The target is an acetyltransferase from Betaproteobacteria.

Target sequence: MTHPIAIAQAVRSACVAAALEGYERAQISGLCQEGAWEVAVDAIRMVDLKTVLQAMTENRPARCVHPVPQAPDPDSSTAAVPPPLNRDGF

Starting minibinder: PAAAAARRRAYRRAARIMRSAARELMPILRELLEQALRESGESLSDDERRREVRSMVRDILSTLFRRFLEVILNQ

In silico complex, binder last:
Amino acid sequence: MTHPIAIAQAVRSACVAAALEGYERAQISGLCQEGAWEVAVDAIRMVDLKTVLQAMTENRPARCVHPVPQAPDPDSSTAAVPPPLNRDGF
Amino acid sequence: PAAAAARRRAYRRAARIMRSAARELMPILRELLEQALRESGESLSDDERRREVRSMVRDILSTLFRRFLEVILNQ
């Protein structure tokens, strides 16, 4: 009936938790209130929508592991060139 | 007296910080919530979706402001 309300509650919970956790960690690190709040804002930017939506639909203990067939490793074409020899002053 | 003045200053500082944060957060929250509604599979009209997203953004920001005040005032 009110599917949008459930979505709103999940997003709110994730954002509030991320912000408070980031704020607390920033305070422990010695940041002032404005700096701690900037960390909290950044934590909200990092909220993963897939994780939030998965938590909404989860009815069992977290089982997000797909039985993925082993993907072929693309490691037969290695052409890495690390040229740190030249220090140009220009 | 002195405690009341300090609380009023903390409130004003929190409101200023939150107003700046709300400007940054509003587009982020709007995008998150619109995408979540689309992925939920529910079909809302454009008007209903916009109203719901706006309401949800305001609720989130209001909740964050209250929690932020609690943290500051418990210092």
């Amino acid at each position: 009936m009110t599917h949008p309300i459930a979505i709103a509650q999940a997003v709110r919970s994730a954002c509030v938790a991320a912000a408070l956790e980031g704020y607390e960690r920033a305070q422990i690190s010695g940041l002032c209130q404005e700096g701690a709040w900037e960390v909290a804002v950044d934590a909200i930017r990092m909220v993963d929508l897939k994780t939030v939506l998965q938590a909404m639909t989860e009815n069992r203990p977290a089982r997000c592991v797909h039985p993925v067939p082993q993907a072929p490793d693309p490691d037969s074409s290695t052409a890495a060139v690390p040229p740190p020899l030249n220090r140009d002053g220009f | 007296p002195a405690a009341a003045a300090a609380r009023r200053r903390a409130y004003r500082r929190a409101a200023r910080i939150m107003r700046s944060a709300a400007r940054e957060l509003m587009p982020i929250l709007r995008e998150l919530l619109e995408q979540a509604l689309r992925e939920s599979g529910e079909s809302l009209s454009d008007d209903e979706r916009r109203r719901e997203v706006r309401s949800m953004v305001r609720d989130i920001l209001s909740t964050l402001f209250r929690r932020f005040l609690e943290v500051i005032l418990n210092q």

All structures and binding effects here are computed estimates, untested by experiment.

The first mutant is M56N, in the binder's second helix, where Met56 rests against the target's Ala8. The edit is predicted to improve affinity. Asn56 only grazes Ala8, while the binder's Leu44 picks up the target's Pro4 and its Glu39 loses the target's Leu53. The shorter side chain may let this end of the binder settle differently, though the contacts offer no clear explanation. M56N becomes the working design.

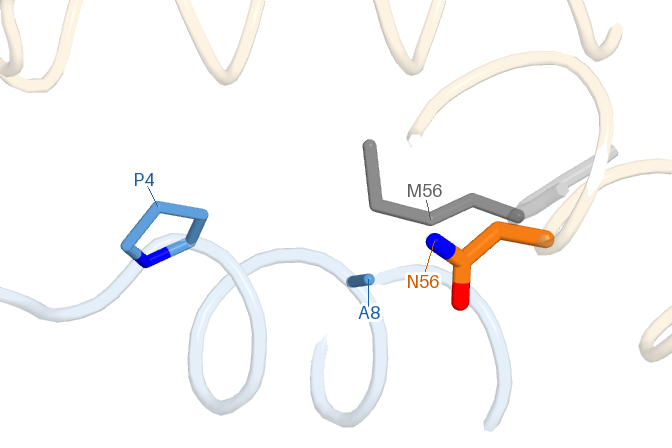
M56N near the target's Pro4 and Ala8, with the old side chain in gray, the new one in orange and target residues in blue. The close-ups each come from a single predicted structure, whose polar contacts are dashed; a bond that most other predictions lack is treated as absent in the text.

Next comes L32F/S40L/I60W. In the binder's first helix, Leu32 brushes the target's Cys15, Val47 and Leu49, and Ser40 lies against its Ile7. In the second, Ile60 meets the target's Arg12. This mutant should bind far less tightly than the working design, and the model cannot place it reliably. Three larger side chains may overcrowd the interface, but none can be blamed individually. All are dropped.

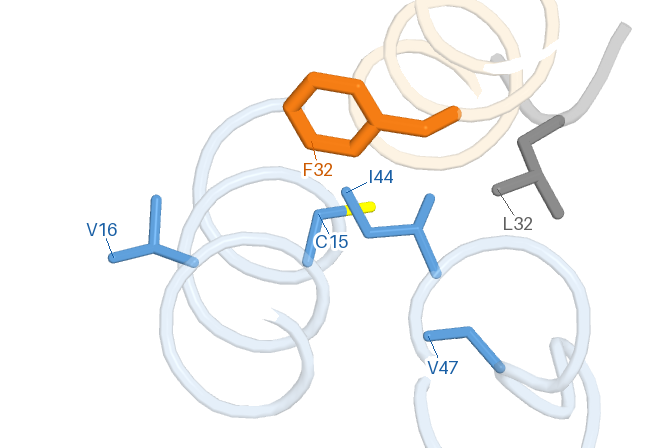
L32F, laid onto the earlier design's pose, with the target's Cys15, Val16, Ile44 and Val47.

In R13L/S55R/D59L, the main contact at stake is a salt bridge from the binder's Asp59 to the target's Arg12. The binder's Arg13 skims the target's Gln33 and Glu34, and Ser55 has no steady partner. With these edits in, predicted affinity rises. Leu59 now lies against Arg12, Leu13 just reaches Gln33, and Arg55 stays clear of the target. Arginine has a hydrocarbon stalk beneath its charged tip, and covering it may be worth more than an exposed salt bridge. The credit is shared, and all three edits stay.

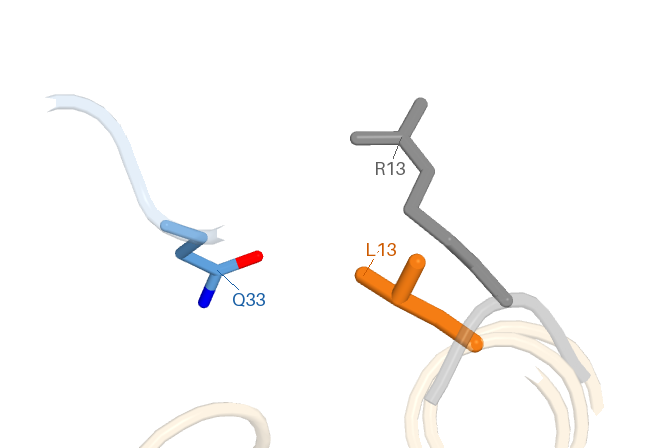
R13L beside the target's Gln33, with the old binder laid onto the new pose.

Q75N shortens the binder's last residue, which lightly touches the target's Gln27 and Gln33. It probably leaves the binder holding on about as tightly. Asn75 keeps a faint contact with Gln33, and elsewhere the binder's Phe68 gains Gln33 while its Glu42 loses the target's Pro4. Swapping similar amides at a chain end seems to matter little, so Gln75 remains.

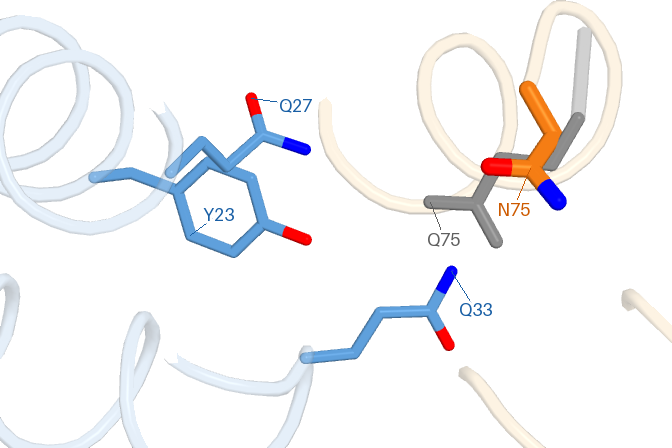
Q75N with the target's Tyr23, Gln27 and Gln33.

I17L changes a first-helix residue that leans on the target's Trp37. Relative to the working design, modeled binding is essentially unchanged. Leu17 keeps Trp37 and also reaches the target's Glu34. The two isomers apparently cover the tryptophan about equally well, and the edit is not kept.

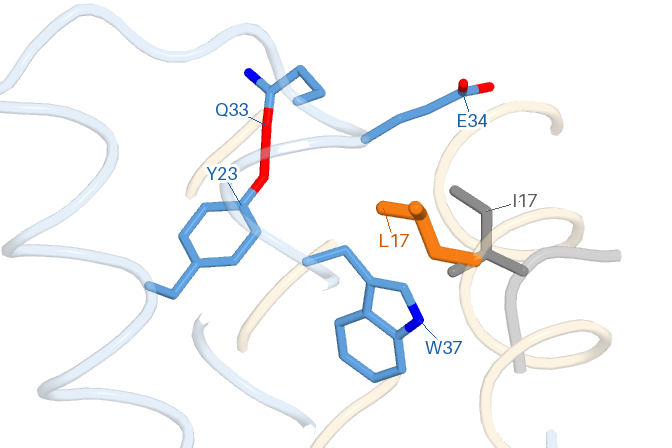
I17L among the target's Tyr23, Gln33, Glu34 and Trp37.

R8Y/R58K/L59K alters the binder's Arg8 and Arg58, neither in steady contact with the target, along with Leu59, which covers the target's Arg12. The combination weakens predicted affinity. Tyr8 and Lys58 find no lasting partners, and Lys59 still lies along Arg12. Setting one positive charge beside another is a plausible cause, although the other edits could contribute. The working design stands.

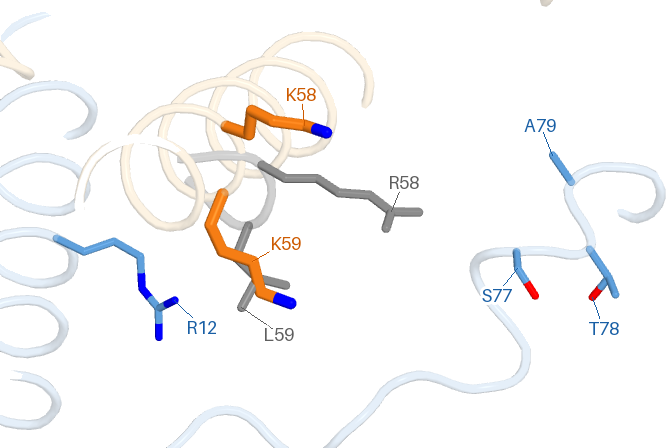
L59K and R58K with the target's Arg12, Ser77, Thr78 and Ala79.

E42Q/E52D edits Glu42, in the loop between the binder's helices, and Glu52, in the second helix. The first sits against the target's Pro4, and the second grazes its Ile5 and Ala8. This mutant is expected to bind much less tightly. Gln42 adds the target's Ile7 and a hydrogen bond to the backbone of its Thr2, but Asp52 loses touch and the pose shifts. The binder's Asn56 gives up a hydrogen bond to the target's Arg12, and its Leu32 trades the target's Val11 and Val47 for Leu49. Aspartate, short and poor at forming helices, may be a bad fit here. Neither edit is kept.

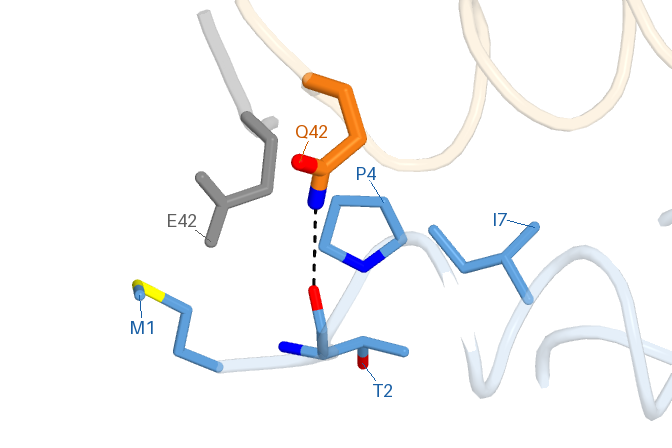
E42Q with the target's Met1, Thr2, Pro4 and Ile7.

The next mutant is S40M/T63V. The binder's Ser40 now just skims the target's Met1, Thr2, Pro4 and Ile7, while Thr63 rests on its Val16. When both edits go in, computed affinity falls sharply. Val63 keeps Val16 and Met40 reaches the target's Ile7 and Leu53, but the binder moves, and its Leu32 again swaps Val11 and Val47 for Leu49. Together with the mutant containing S40L, this suggests little room at position 40, though neither tests it alone. Both edits are discarded.

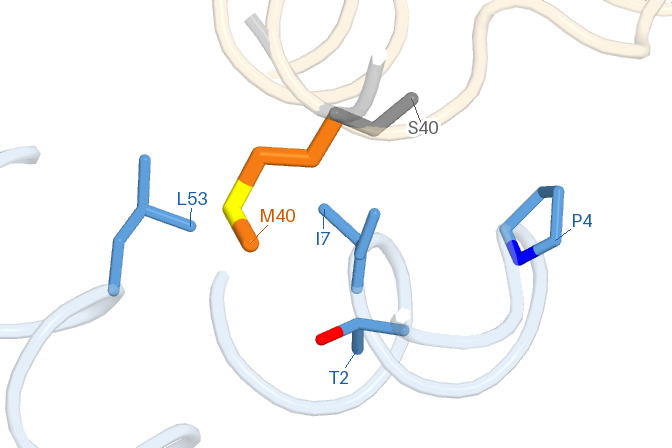
S40M with the target's Thr2, Pro4, Ile7 and Leu53.

F68I removes an aromatic ring from the binder's second helix, where it meets the target's Trp37. Binding is likely to stay about as tight, according to the model. Ile68 still contacts Trp37, so a nonpolar side chain may be enough without the ring. The binder's Glu24 also moves away from the target's like-charged Glu38, to no evident benefit. Phe68 stays.

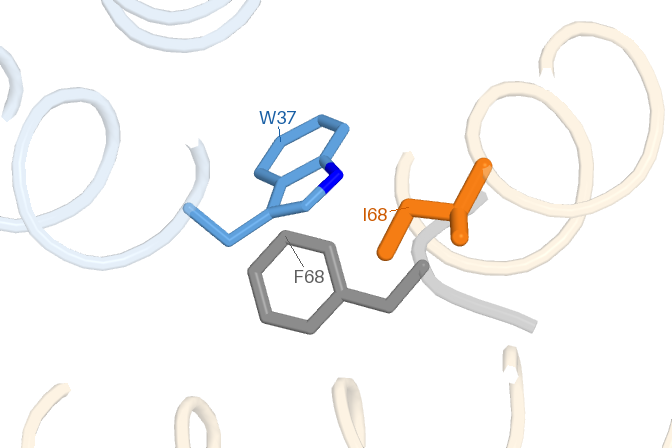
F68I beside the target's Trp37.

A10R puts a long, charged side chain at a first-helix position with no steady target contact. Against the working design, predicted binding improves. Arg10 has no steady contact either, but the pose shifts. The binder's Ile60 gains the target's Val16, its Ile72 gains Gln33, and its Glu42 loses Pro4. The Glu24–Glu38 pair separates too, although that did not help with F68I. The effect seems indirect, and the contacts do not reveal how it arises. A10R joins the working design.

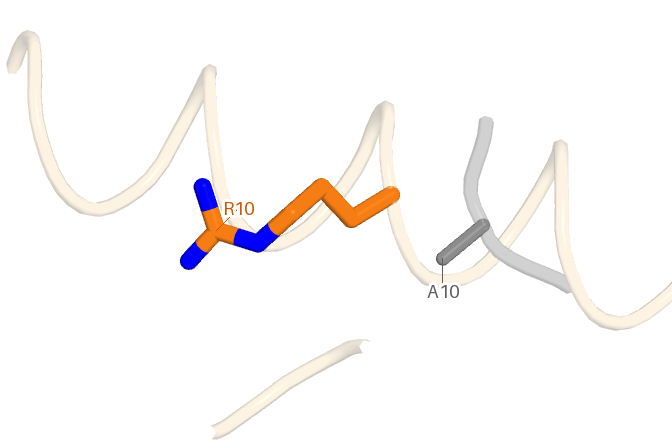
A10R, with no target residue close enough to be drawn.

R8Y/I28Y/L59E changes the binder's Arg8, which has no steady partner, and Ile28 and Leu59, which lie against the target's Arg45 and Arg12 respectively. The model predicts much weaker affinity. Yet Glu59 forms a salt bridge with Arg12, and Tyr28 adds the target's Ile44 and a hydrogen bond to the Arg45 backbone. Tyr8 stays clear. Meanwhile the binder's Glu24, Leu29 and Leu32 lose the target's Val41, Cys15 and Val47, so the bulky tyrosine at 28 may be propping the first helix away. The new polar bonds apparently do not compensate, and the mutant is dropped.

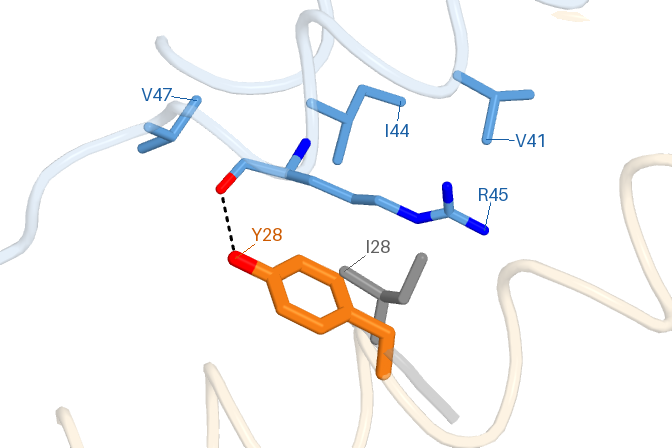
I28Y with the target's Val41, Ile44, Arg45 and Val47.

In I28K/S43A/I72M, the binder's Ile28 starts out against the target's Arg45, its loop residue Ser43 grazes Pro4, and its Ile72 meets Gln33. This mutant should bind far more weakly than the working design. Lys28 and Met72 keep the same partners, while Ala43 loses its light contact. Repulsion between Lys28 and Arg45 is a reasonable suspect, though the edit is not isolated. Nothing carries forward.

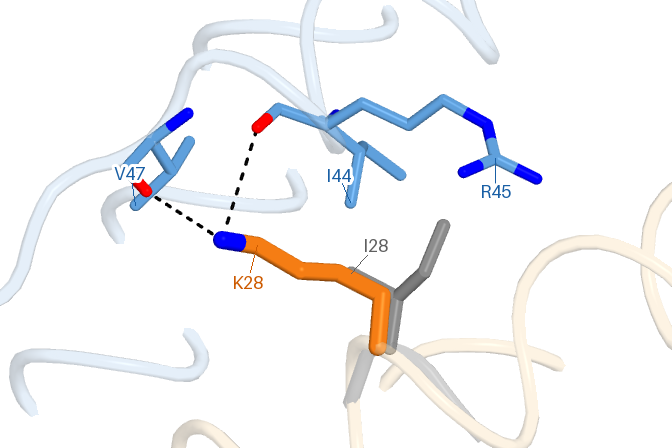
I28K with the target's Ile44, Arg45 and Val47, the old binder laid onto the new pose.

L44M/E52L involves the binder's Leu44, a loop residue against the target's Pro4, and Glu52, which only brushes its Ile5 and Ala8. Put these in, and predicted affinity goes up. Met44 keeps Pro4, while Leu52 settles against Pro4, Ile5 and Ala8. The binder's Leu29 and Leu37 gain the target's Ile44 and Ile7, although its Leu32 loses Val11 and Val47. This nonpolar patch plausibly suits leucine better than glutamate or the aspartate tried earlier. Met44 may help as well, and both edits are kept.

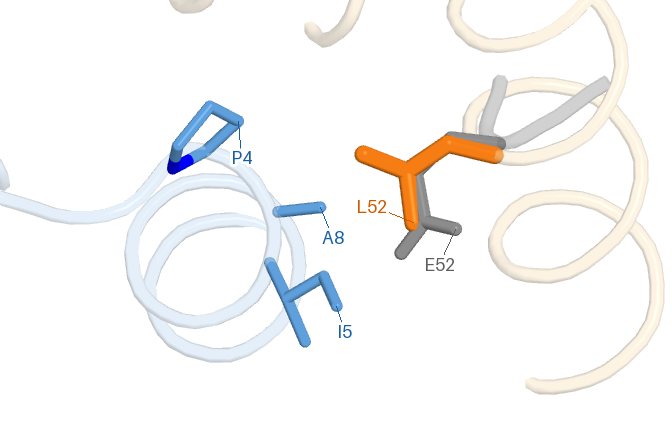
E52L with the target's Pro4, Ile5 and Ala8.

L25R/L33K replaces two leucines in the binder's first helix. Leu25 sits on the target's Val41 and Ile44, and Leu33 on its Ala8 and Val11. The pair probably leaves the binder with a far weaker grip, and no reliable bound structure emerges. All four partners are nonpolar, so burying charges against them would likely cost hydration with nothing in return. Both leucines remain.

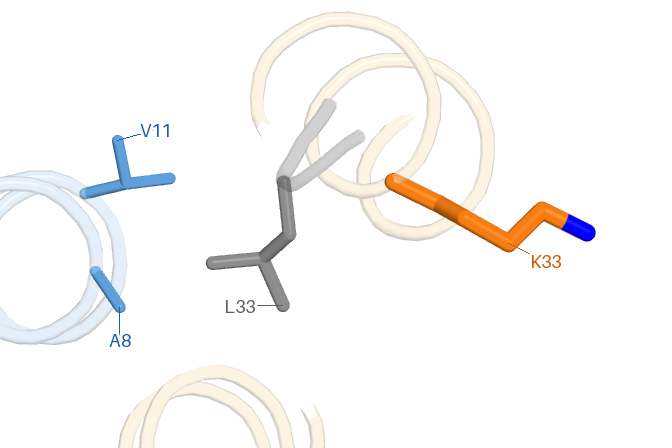
L33K, laid onto the earlier design's pose, with the target's Ala8 and Val11.

I60T puts a smaller, polar residue where the binder's Ile60 spans the target's Arg12, Cys15 and Val16. Compared with the working design, modeled binding deteriorates. Thr60 reaches only Arg12, the pose shifts, and the binder's Leu29 loses the target's Ile44. Threonine probably underfills this spot, while the earlier mutant containing I60W hints that it can also be overfilled. Ile60 is retained.

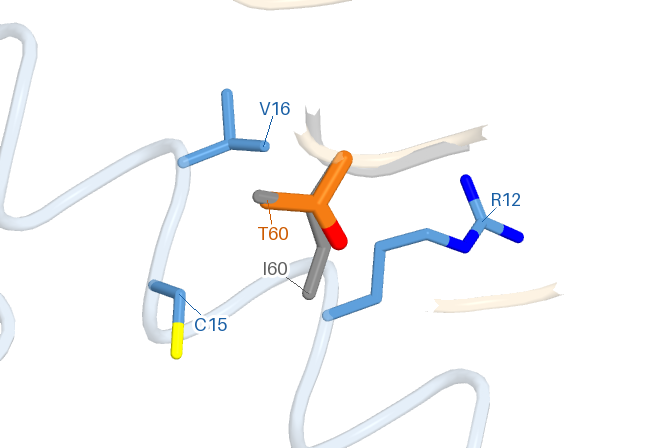
I60T with the target's Arg12, Cys15 and Val16, the old binder laid onto the new pose.

Q35R/E48A changes the binder's Gln35, which lies against the target's Leu49, and Glu48, a second-helix residue without a steady partner. The pair is predicted to strengthen affinity. Arg35 still meets Leu49 and Ala48 makes no steady contact, so the contacts do not explain the gain. Helix stability or the more positive net charge could play a part. Both edits enter the working design.

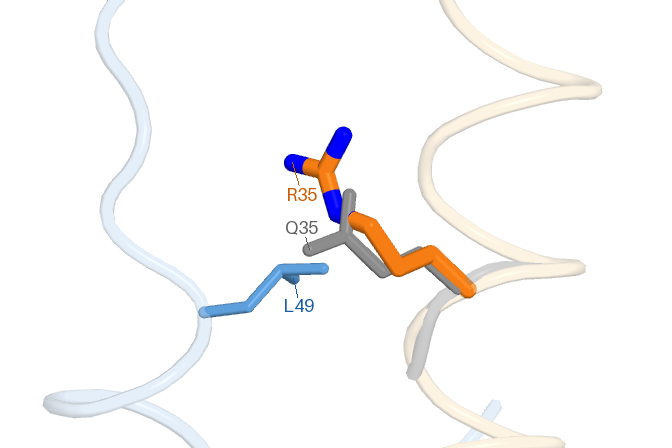
Q35R beside the target's Leu49, with the old binder laid onto the new pose.

In L37F/F65I/Q75W, the binder's Leu37 begins against the target's Pro4 and Ile7, Phe65 against its Pro83 and Leu85, and Gln75 just within reach of its Gln27. This mutant is expected to bind much less tightly. Phe37 keeps the same partners, Trp75 meets the target's Gln33, and Ile65 loses contact. The pose shifts, and a new salt bridge from the binder's Arg16 to the target's Glu34 does not rescue it. Crowding at 37 or lost packing at 65 could be responsible. The edits are set aside.

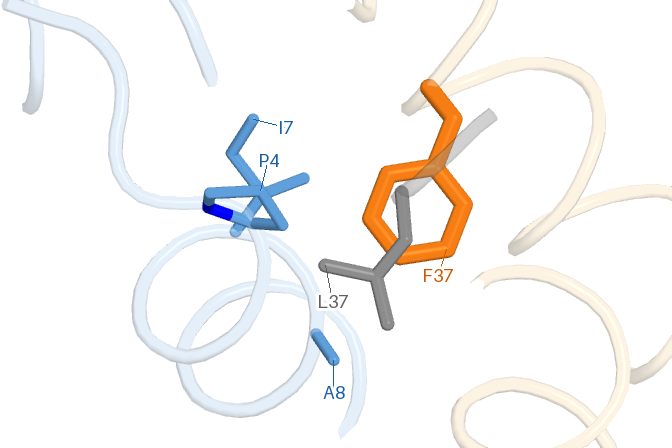
L37F with the target's Pro4, Ile7 and Ala8.

G41A adds a methyl group in the binder's loop, where Gly41 has no steady target contact. With it in place, computed affinity rises. Ala41 rests against the target's Pro4, and the binder's Glu42 gains a backbone-to-backbone hydrogen bond with the target's Thr2, though its Ser40 loses Ile7. Alanine likely fills a small gap and may also steady the loop. The edit is kept.

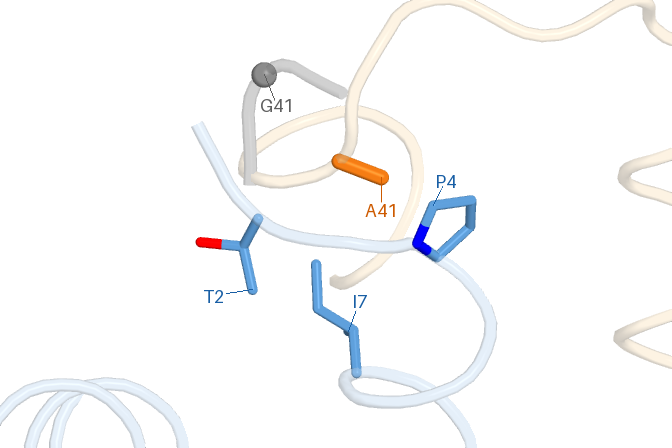
G41A with the target's Thr2, Pro4 and Ile7, the old binder laid onto the new pose.

That mutant is the best design overall, carrying A10R/R13L/Q35R/G41A/L44M/E48A/E52L/S55R/M56N/D59L. It is predicted to bind far better than the starting design, and its interface is modeled with confidence.

Final sequence: PAAAAARRRRYRLAARIMRSAARELMPILRELLERALRESAESMSDDARRRLVRRNVRLILSTLFRRFLEVILNQ

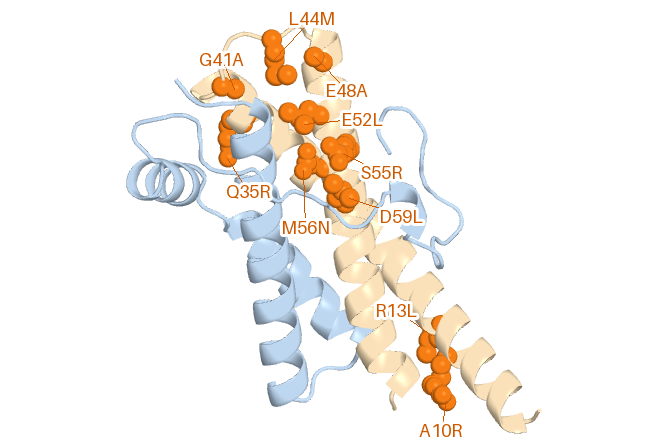
The final complex, with the target in pale blue, the binder in pale orange and the side chains that differ from the start as orange spheres.

For this target, the predictions favor a broad, mostly nonpolar face made of moderately sized side chains. At its center, the binder's Leu25, Leu29, Leu33, Ile60 and Leu64 cover the target's Ala8, Val11, Cys15, Val16, Val41 and Ile44. At one end, the target's Trp37 is met by the binder's Ile17, Met18, Ala21 and Phe68, with leucine tolerated at 17 and isoleucine at 68. At the other, the patch around the target's Pro4, Ile5 and Ile7 suits the binder's Leu37, Ala41, Met44 and Leu52.

Even the target's Arg12 and Arg45 appear to welcome nonpolar neighbors, namely leucine at binder position 59 and isoleucine at 28. Polar bonds have a supporting role, with the binder's Asn56 reaching Arg12 and its Glu24 reaching Arg45.

The predictions argue against shrinking the binder's Ile60 to threonine. Less firmly, since these edits came in groups, they disfavor charges at binder positions 25 and 33, lysine beside either target arginine, aspartate at 52, and added bulk at 28, 32, 37, 40 and 60. A new hydrogen bond or salt bridge seems a poor trade whenever the surrounding nonpolar packing suffers for it.